Interviewer: The target is a yeast cell wall synthesis Kre9/Knh1-like N-terminal domain-containing protein from Omphalotaceae.

Target sequence: MYLPSILATLALGASLVASLTLDTPAGNLVAGGSFDIDWQSRANDPTAFTLFLLDANNLPFGLEADFGEVQTSSGSVTVTLPDDLQTKSYVLRAVNSSNVDFVYASSAAFTITAA

Starting nanobody, numbered sequentially: EVQLVESGGGVVQPGGSLRLSCAASGFTFSTSSMYWYRQAAGIERELIASIAYNGKTWYVDSVKGRFTISRDNSENTMYLQMNSLRAEDTGLYYCAAAPKRGTYYRIAYWGQGTLVTVSS

Structure prediction before any mutation:
């Protein structure tokens, strides 16, 4: 006789699928340069989201660039960084396009060097 | 010369309404993304709402359902309709403009702010 679904629930809990994730940019990023933003998604993730570049030391209000809405299915977008960014730490965030307090994913902090 | 001029601030009772305006000149309004920020005393300025060039809007949770951002490109003016005002909404309200720069928008211009006071 099967045990109650409690054991099945514990097994299912251990198999939770990760949500949308943003790759943290690597390499020497310079203001005014271009680079690819990449993400990993699952079937139940939102179909679109907005990409922000934020000052890592002024979250969540330090908006440095709004790259606009992207389609989740694209998996990647090429962006141009503002040419007037200062040398400091930044993060990328994928947010709900109608409610920016709802963050789907955030990268780790990374450095952009001033031009 | 770029100008952003906020108006419509004032004193209102809790539960009341105000309509803020931001009149813009000196840049291409119709292709710019526009933002409202607010600043309470002793707190850093916080982003509360945005409207993109194509009319798409977003809000932070604390104002969603109570505030409505809109724009009139023929008048180069952005609006913020604030309903069901609370004491916590008291502060200086700034408009900000982000002209398009290639593939991104970046805030470049700020207004001087309009004061909203929600009494008690």
């Amino acid at each position: 006789m099967y045990l109650p679904s409690i054991l099945a629930t514990l097994a299912l809990g251990a198999s939770l699928v990760a949500s949308l994730t943003l790759d943290t940019p690597a390499g020497n990023l310079v203001a005014g340069g271009s680079f690819d933003i990449d993400w990993q998604s699952r079937a139940n993730d939102p179909t679109a989201f907005t990409l922000f570049l934020l000052d890592a030391n002024n979250l969540p209000f330090g908006l440095e660039a709004d790259f606009g809405e992207v389609q989740t299915s694209s998996g990647s977008v090429t962006v141009t960084l503002p040419d007037d960014l200062q040398t400091k730490s930044y993060v990328l965030r994928a947010v709900n396009s109608s409610n920016v307090d709802f963050v789907y994913a955030s990268s780790a902090a990374f450095t952009i060097t001033a031009a | 010369e770029v100008q952003l001029v906020e108006s419509g601030g004032g004193v209102v009772q809790p539960g009341g309404s105000l309509r803020l305006s931001c009149a813009a000149s000196g840049f291409t309004f119709s292709t710019s993304s526009m933002y409202w920020y607010r600043q309470a005393a002793g707190i850093e300025r916080e982003l509360i709402a945005s409207i993109a060039y194509n009319g798409k809007t977003w809000y932070v949770d604390s104002v969603k359902g109570r505030f409505t951002i809109s724009r009139d490109n023929s008048e180069n003016t952005m609006y913020l309709q604030m309903n069901s005002l609370r004491a916590e909404d008291t502060g200086l309200y700034y408009c900000a403009a982000a002209p398009k720069r290639g593939t991104y928008y970046r805030i470049a211009y700020w207004g001087q702010g309009t004061l909203v006071t929600v009494s008690s």

Designer: All structures, gains, losses and neutral effects here are computed estimates, not measurements.

Interviewer: If the nanobody acquires K to N at position 56, which way does binding move?

Designer: Sharply upward, the predictions say, so this variant becomes the running best. In CDR2, K56 forms a salt bridge with target E69, whereas N56 hydrogen-bonds to the backbone of target S97. The pose also shifts: binder W58 gains a hydrogen bond to target D101, binder Y105 settles against target D66, and binder Y35 eases off target L63. Binder D61 no longer crowds the like-charged target D101, so the benefit may come from the whole rearrangement.

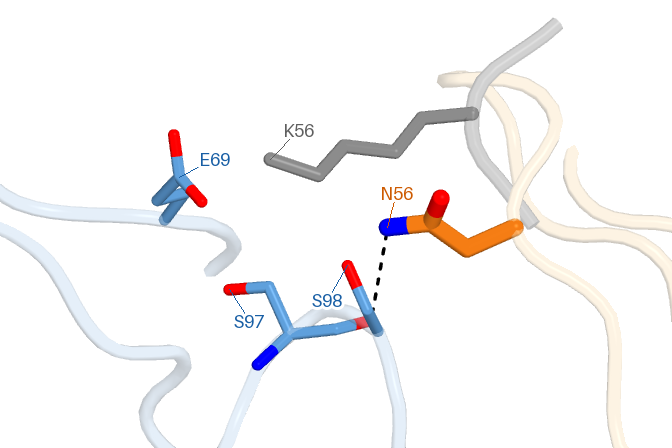
K to N at position 56, with the old side chain gray, the new one orange, and target E69, S97 and S98 blue. The close-ups each come from a single predicted structure, whose polar contacts are dashed; some don't hold up in repeat predictions, and the text doesn't count them.

Interviewer: What happens with Y to F at position 105?

Designer: Predicted binding gets much weaker. Both CDR3 residues lie against target D66 and share a backbone hydrogen bond with it. Only a hydroxyl is removed, yet binder D61 returns to the vicinity of target D101. That repulsion may contribute, but the local contacts don't explain the loss.

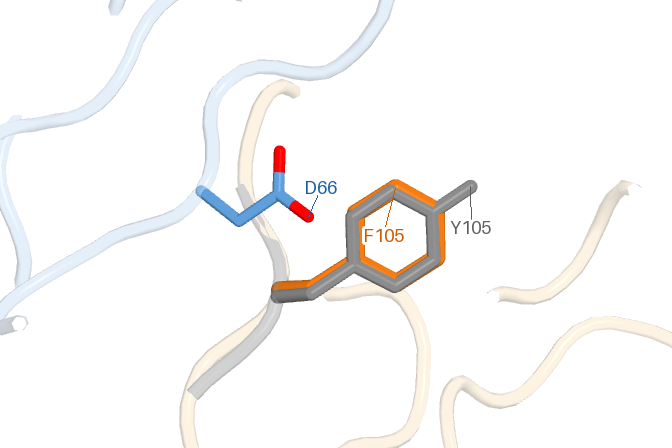
Y to F at position 105, beside target D66.

Interviewer: Does T to P at position 103 enhance affinity over the running best?

Designer: No, modelled affinity is greatly diminished. T103 in CDR3 hydrogen-bonds to the backbone of target T80, while the proline variant cannot be placed reliably. Proline lacks a hydrogen-bond donor and restricts the backbone, which may distort the loop.

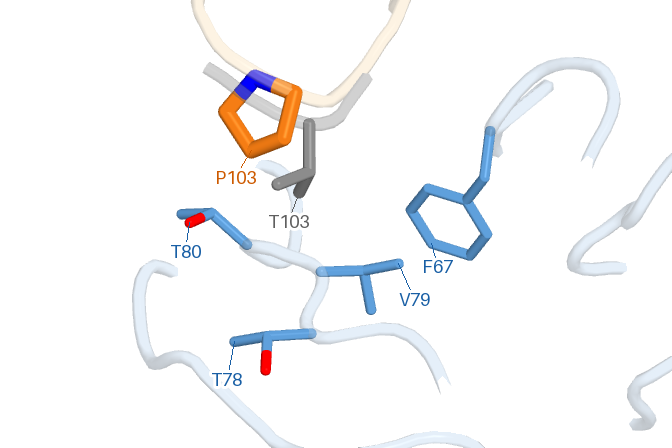
T to P at position 103, with target F67, T78, V79 and T80.

Interviewer: Does binding rise after Y to S at position 105?

Designer: No, it is predicted to fall steeply, and no dependable pose emerges. Serine keeps a hydroxyl but is probably too small to replace the ring resting against target D66.

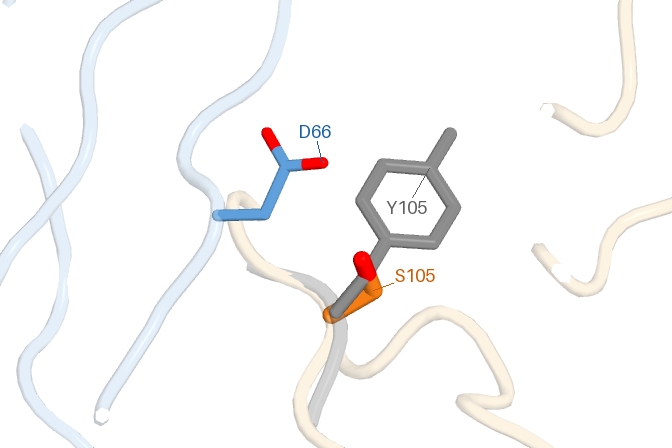
Y to S at position 105, beside target D66.

Interviewer: What is the expected effect of combining T to I at position 57, T to G at position 103 and Y to W at position 105?

Designer: They are expected to enhance binding, and all three enter the running best. Position 57 in CDR2 makes no lasting target contact either way. G103 gives up the hydrogen bond to target T80 and only grazes target D66 and F67. W105 keeps tyrosine's backbone bond and packing with D66. A flexible glycine or a broader ring might help, but no single substitution can take the credit.

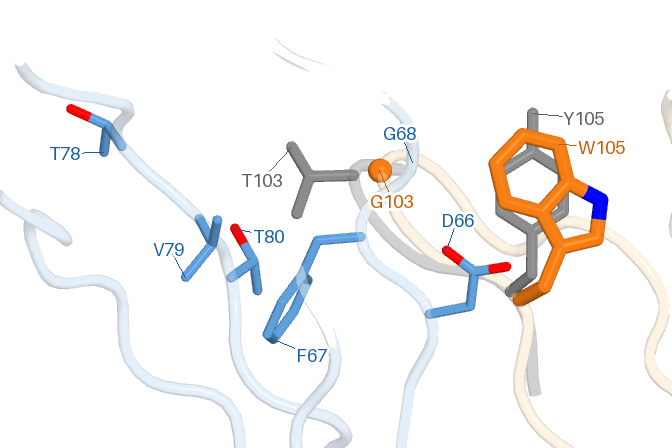
Y to W at position 105 and T to G at position 103, with target D66, F67 and T80.

Interviewer: Suppose the running best acquires W to I at position 58. Where does binding go?

Designer: Downward, by prediction. Isoleucine in this CDR2 position still meets target F61 and V100, and the binder's framework L47 gains contact with F61. However, it cannot reproduce tryptophan's hydrogen bond to target D101. Losing that reach, or the broad aromatic surface, plausibly accounts for the drop.

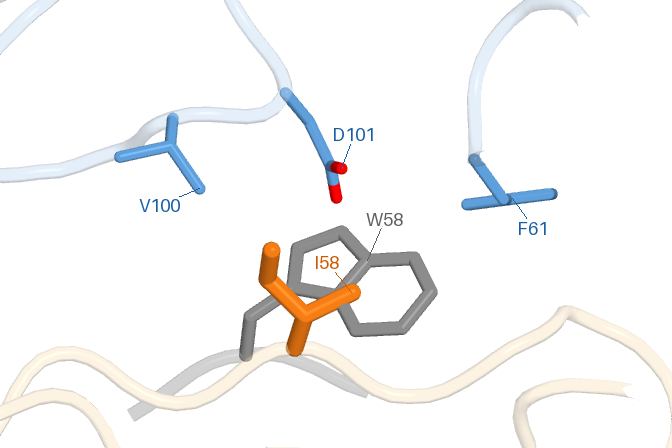
W to I at position 58, with target F61, V100 and D101.

Interviewer: What happens if we go with W to R at position 105?

Designer: Computed binding gets weaker. The backbone bond to target D66 survives, but the packing against it goes, and binder Y104 loses contact with target T80. Arginine might seem a natural partner for aspartate, yet no salt bridge appears to compensate.

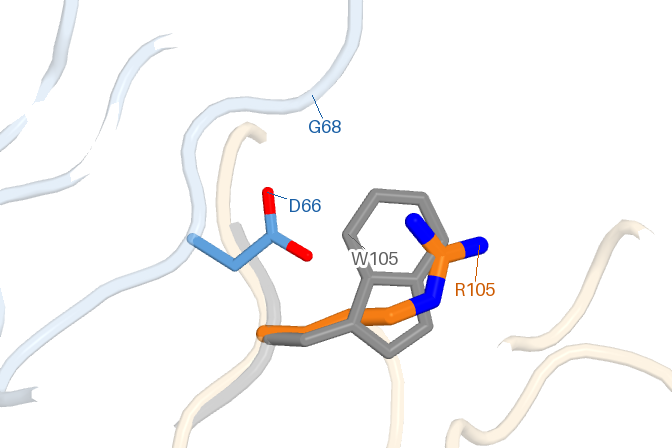
W to R at position 105, with target D66 and G68.

Interviewer: Does the variant with Y to V at position 35 show enhanced affinity?

Designer: No, predicted affinity is diminished. Y35 in CDR1 only brushes target L63, and valine makes no consistent contact. So light a touch explains little, though the ring might also support the neighbouring binder loops.

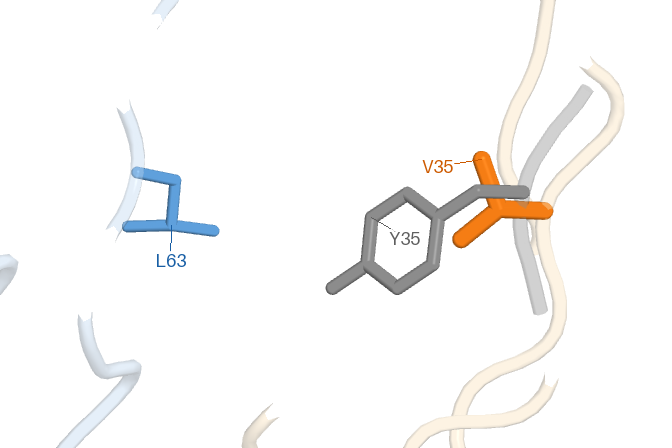
Y to V at position 35, with target L63.

Interviewer: Tell me whether binding rises after R to Y at position 106.

Designer: No, it falls heavily in the predictions. R106 in CDR3 forms salt bridges with target E64 and D84, hydrogen-bonds to the E64 backbone and leans on target P82. The tyrosine variant has no trustworthy pose, presumably because a neutral ring cannot hold that acidic pair.

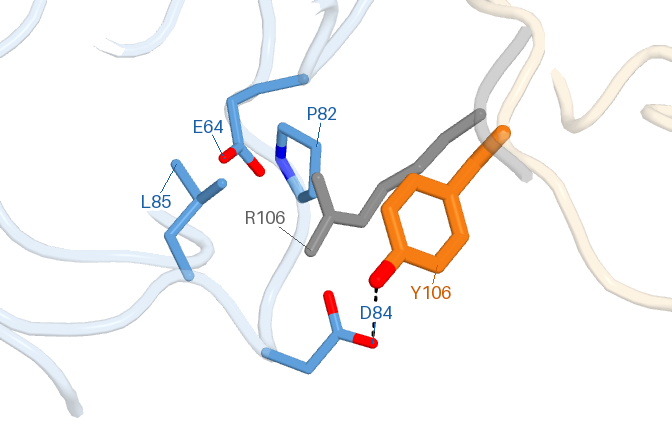
R to Y at position 106, with target E64, P82, D84 and L85.

Interviewer: What should we expect from Y to R at position 35?

Designer: It is expected to diminish binding severely. Tyrosine's faint contact with target L63 gives way to a complex whose arrangement is uncertain. A charge may be awkward beside that leucine, which would fit arginine faring worse than valine.

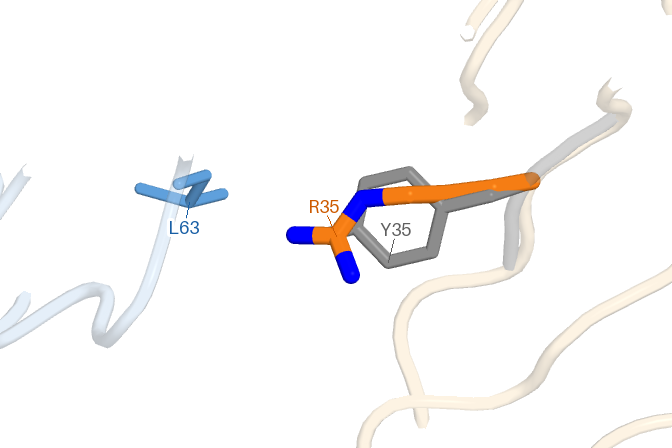
Y to R at position 35, laid onto the earlier design's pose, with target L63.

Interviewer: Which direction would binding take with W to F at position 105?

Designer: A long way down, as modelled. Phenylalanine retains the backbone bond and packing with target D66, though binder Y104 loses target T80. Those contacts hardly explain so large a drop. Since phenylalanine trails both tyrosine and tryptophan, and costs more than arginine, I infer that a polar group on a large side chain matters here.

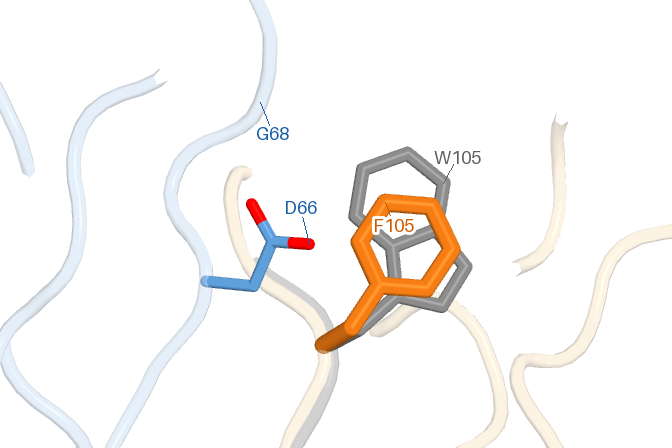
W to F at position 105, with target D66 and G68.

Interviewer: What happens with N to D at position 56, G to K at position 103 and R to N at position 106 together?

Designer: Predicted binding gets far weaker, with no reliable placement on the target. Asparagine cannot make arginine's salt bridges to target E64 and D84. Aspartate puts a charge where N56 meets the backbone of target S97, and lysine adds bulk where glycine skims target D66 and F67. Any of these could contribute.

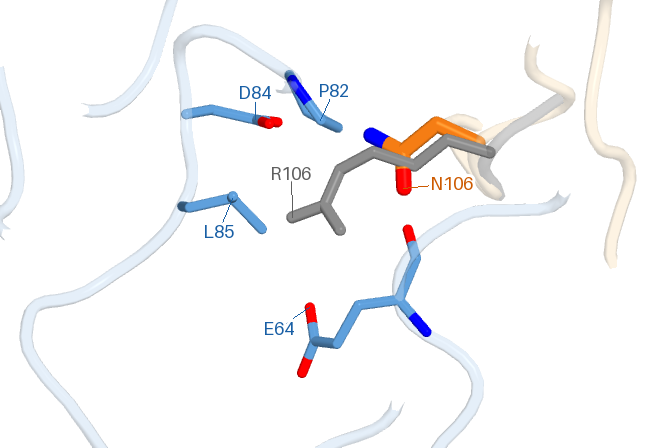
R to N at position 106, laid onto the earlier design's pose, with target E64, P82, D84 and L85.

Interviewer: Does Y to V at position 104 give higher affinity than the running best?

Designer: No, computed affinity is lower. Y104 in CDR3 lies across target F67, T80 and P82. Valine keeps F67 and P82 but trades T80 for target A65. The small branched side chain probably covers this largely nonpolar patch less fully than a ring.

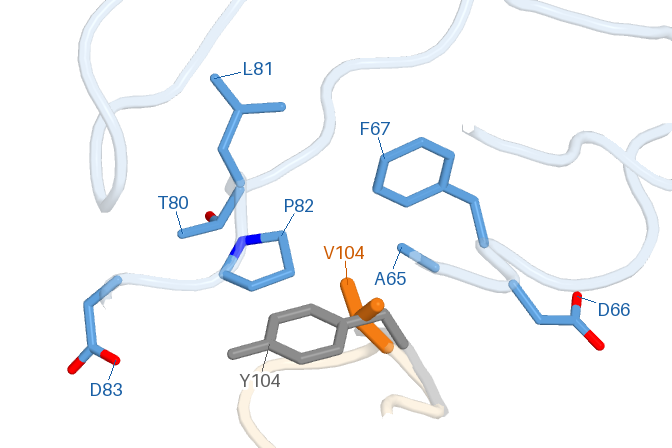
Y to V at position 104, with target A65, F67, T80 and P82.

Interviewer: Does binding rise after A to F at position 52?

Designer: Yes, it is predicted to rise, and this variant becomes the running best. A52 in CDR2 has no stable contact with the target, whereas phenylalanine reaches the target's own F52 and V100. The ring appears to fill unused space against a hydrophobic surface.

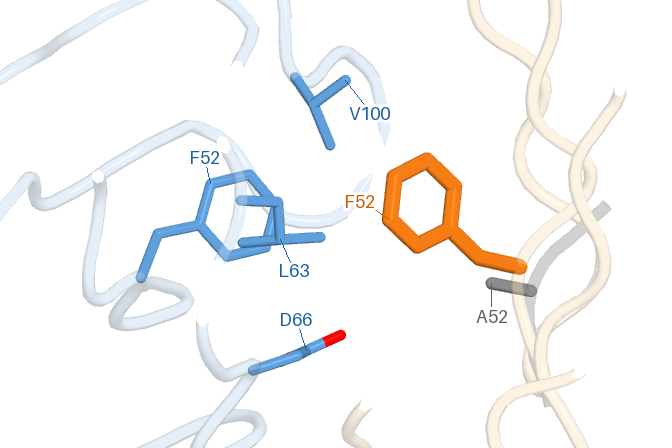
A to F at binder position 52, with target F52, L63, D66 and V100.

Interviewer: What is the expected effect of R to K at position 101, W to H at position 105 and R to K at position 106?

Designer: They are expected to diminish binding greatly. Binder position 101 in CDR3 has no regular target partner with either residue. H105 keeps the backbone bond to target D66 but loses the packing. K106 preserves the salt bridges to target E64 and D84 but lacks the bond to the E64 backbone, and binder Y35 slips off target L63. Conserving charge seems insufficient, though the three effects cannot be separated.

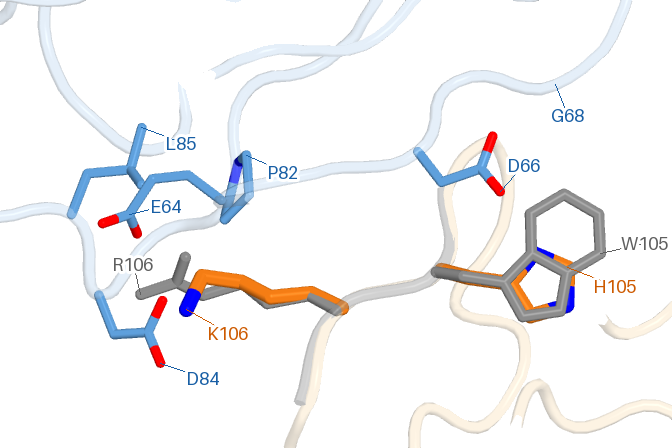
R to K at position 106 and W to H at position 105, with target E64, D66, P82 and D84.

Interviewer: If the running best takes W to Y at position 58, where does binding move?

Designer: Probably nowhere; the prediction is about flat, and W58 stays. Tyrosine still rests on target F61 and V100, and it packs against target D101 in place of the hydrogen bond. Set beside the isoleucine result, this suggests that a large aromatic matters more than that particular bond.

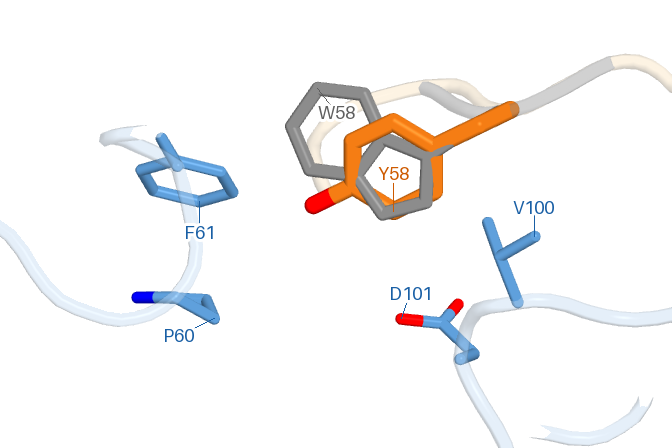
W to Y at position 58, with target P60, F61, V100 and D101.

Interviewer: What happens with Y to F at position 35, Y to R at position 53 and W to R at position 105?

Designer: Modelled binding gets much weaker. F35 maintains contact with target L63. In CDR2, R53 loses tyrosine's glancing contacts with target D66, G68 and E69, while R105 keeps only the backbone bond to D66. That last substitution is unfavorable alone in an earlier variant, so it probably contributes, but the others may too.

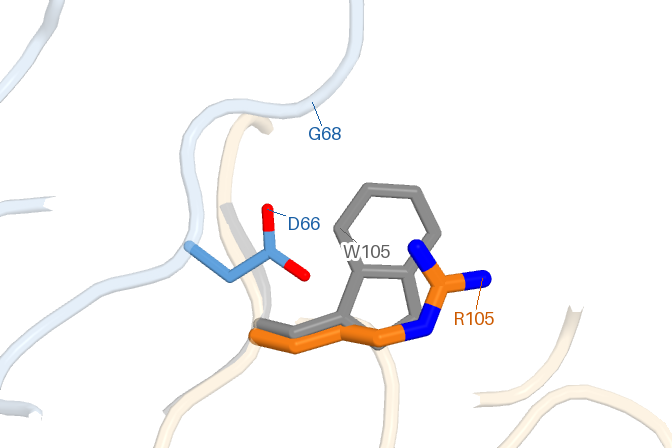
W to R at position 105, with target D66 and G68.

Interviewer: Is affinity enhanced by F to E at position 52, G to A at position 103 and R to Y at position 106?

Designer: No, predicted affinity is far lower, and the pose is unresolved. Glutamate puts a charge where the binder's ring meets target F52 and V100, and alanine adds a methyl near target D66 and F67. Tyrosine removes the charge that pairs with target E64 and D84. That substitution is already very damaging alone, so this says little about the other two.

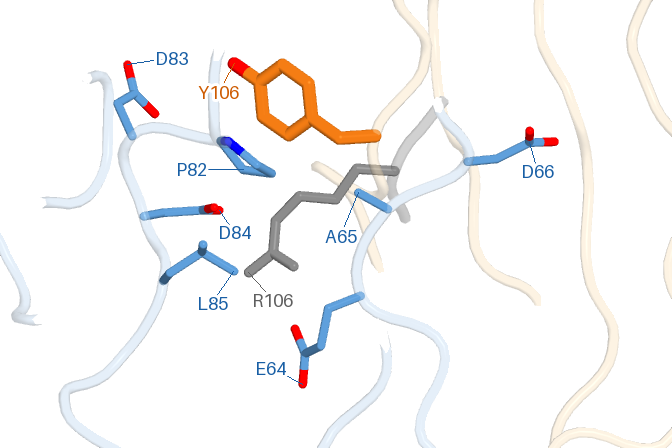
R to Y at position 106, with target E64, P82 and D84.

Interviewer: Which design ranks best overall?

Designer: The one carrying A to F at position 52, K to N at position 56, T to I at position 57, T to G at position 103 and Y to W at position 105. Its interface is modelled with confidence, and it is predicted to bind far better than the start.

Its sequence: EVQLVESGGGVVQPGGSLRLSCAASGFTFSTSSMYWYRQAAGIERELIASIFYNGNIWYVDSVKGRFTISRDNSENTMYLQMNSLRAEDTGLYYCAAAPKRGGYWRIAYWGQGTLVTVSS

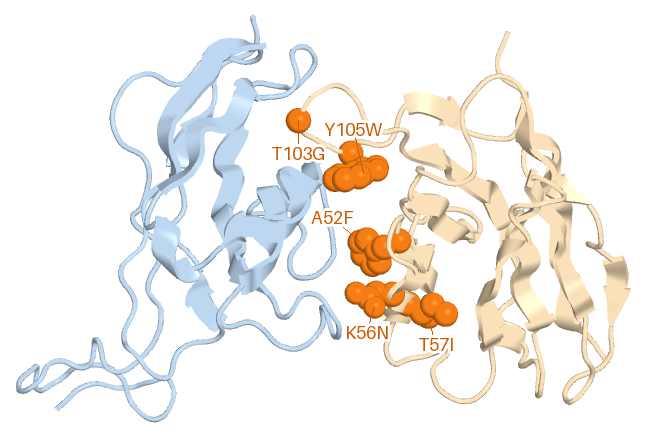
The whole final complex, with the target pale blue, the binder pale orange, and side chains that differ from the start as orange spheres.

Interviewer: What does this target want from a binder?

Designer: In CDR3, the predictions favor arginine at position 106 to bridge target E64 and D84, and tyrosine at 104 over target F67 and P82. Position 105 pairs its backbone with the target strand at D66 and does best with a large aromatic bearing a polar group, tryptophan or tyrosine.

In CDR2, they favor phenylalanine at 52 against target F52 and V100, asparagine at 56 by the backbone of target S97, and tryptophan or tyrosine at 58 across target F61, V100 and D101. Around these, binder Y35 meets target L63, framework L47 and V60 rest on target F61, and framework K64 forms a salt bridge with target D101.

They disfavor proline at binder position 103, valine or arginine at 35, smaller aliphatic residues at 58 or 104, tyrosine at 106, and phenylalanine, serine or arginine at 105. Although the site is acidic, positive charge seems to help only where it fits the local geometry.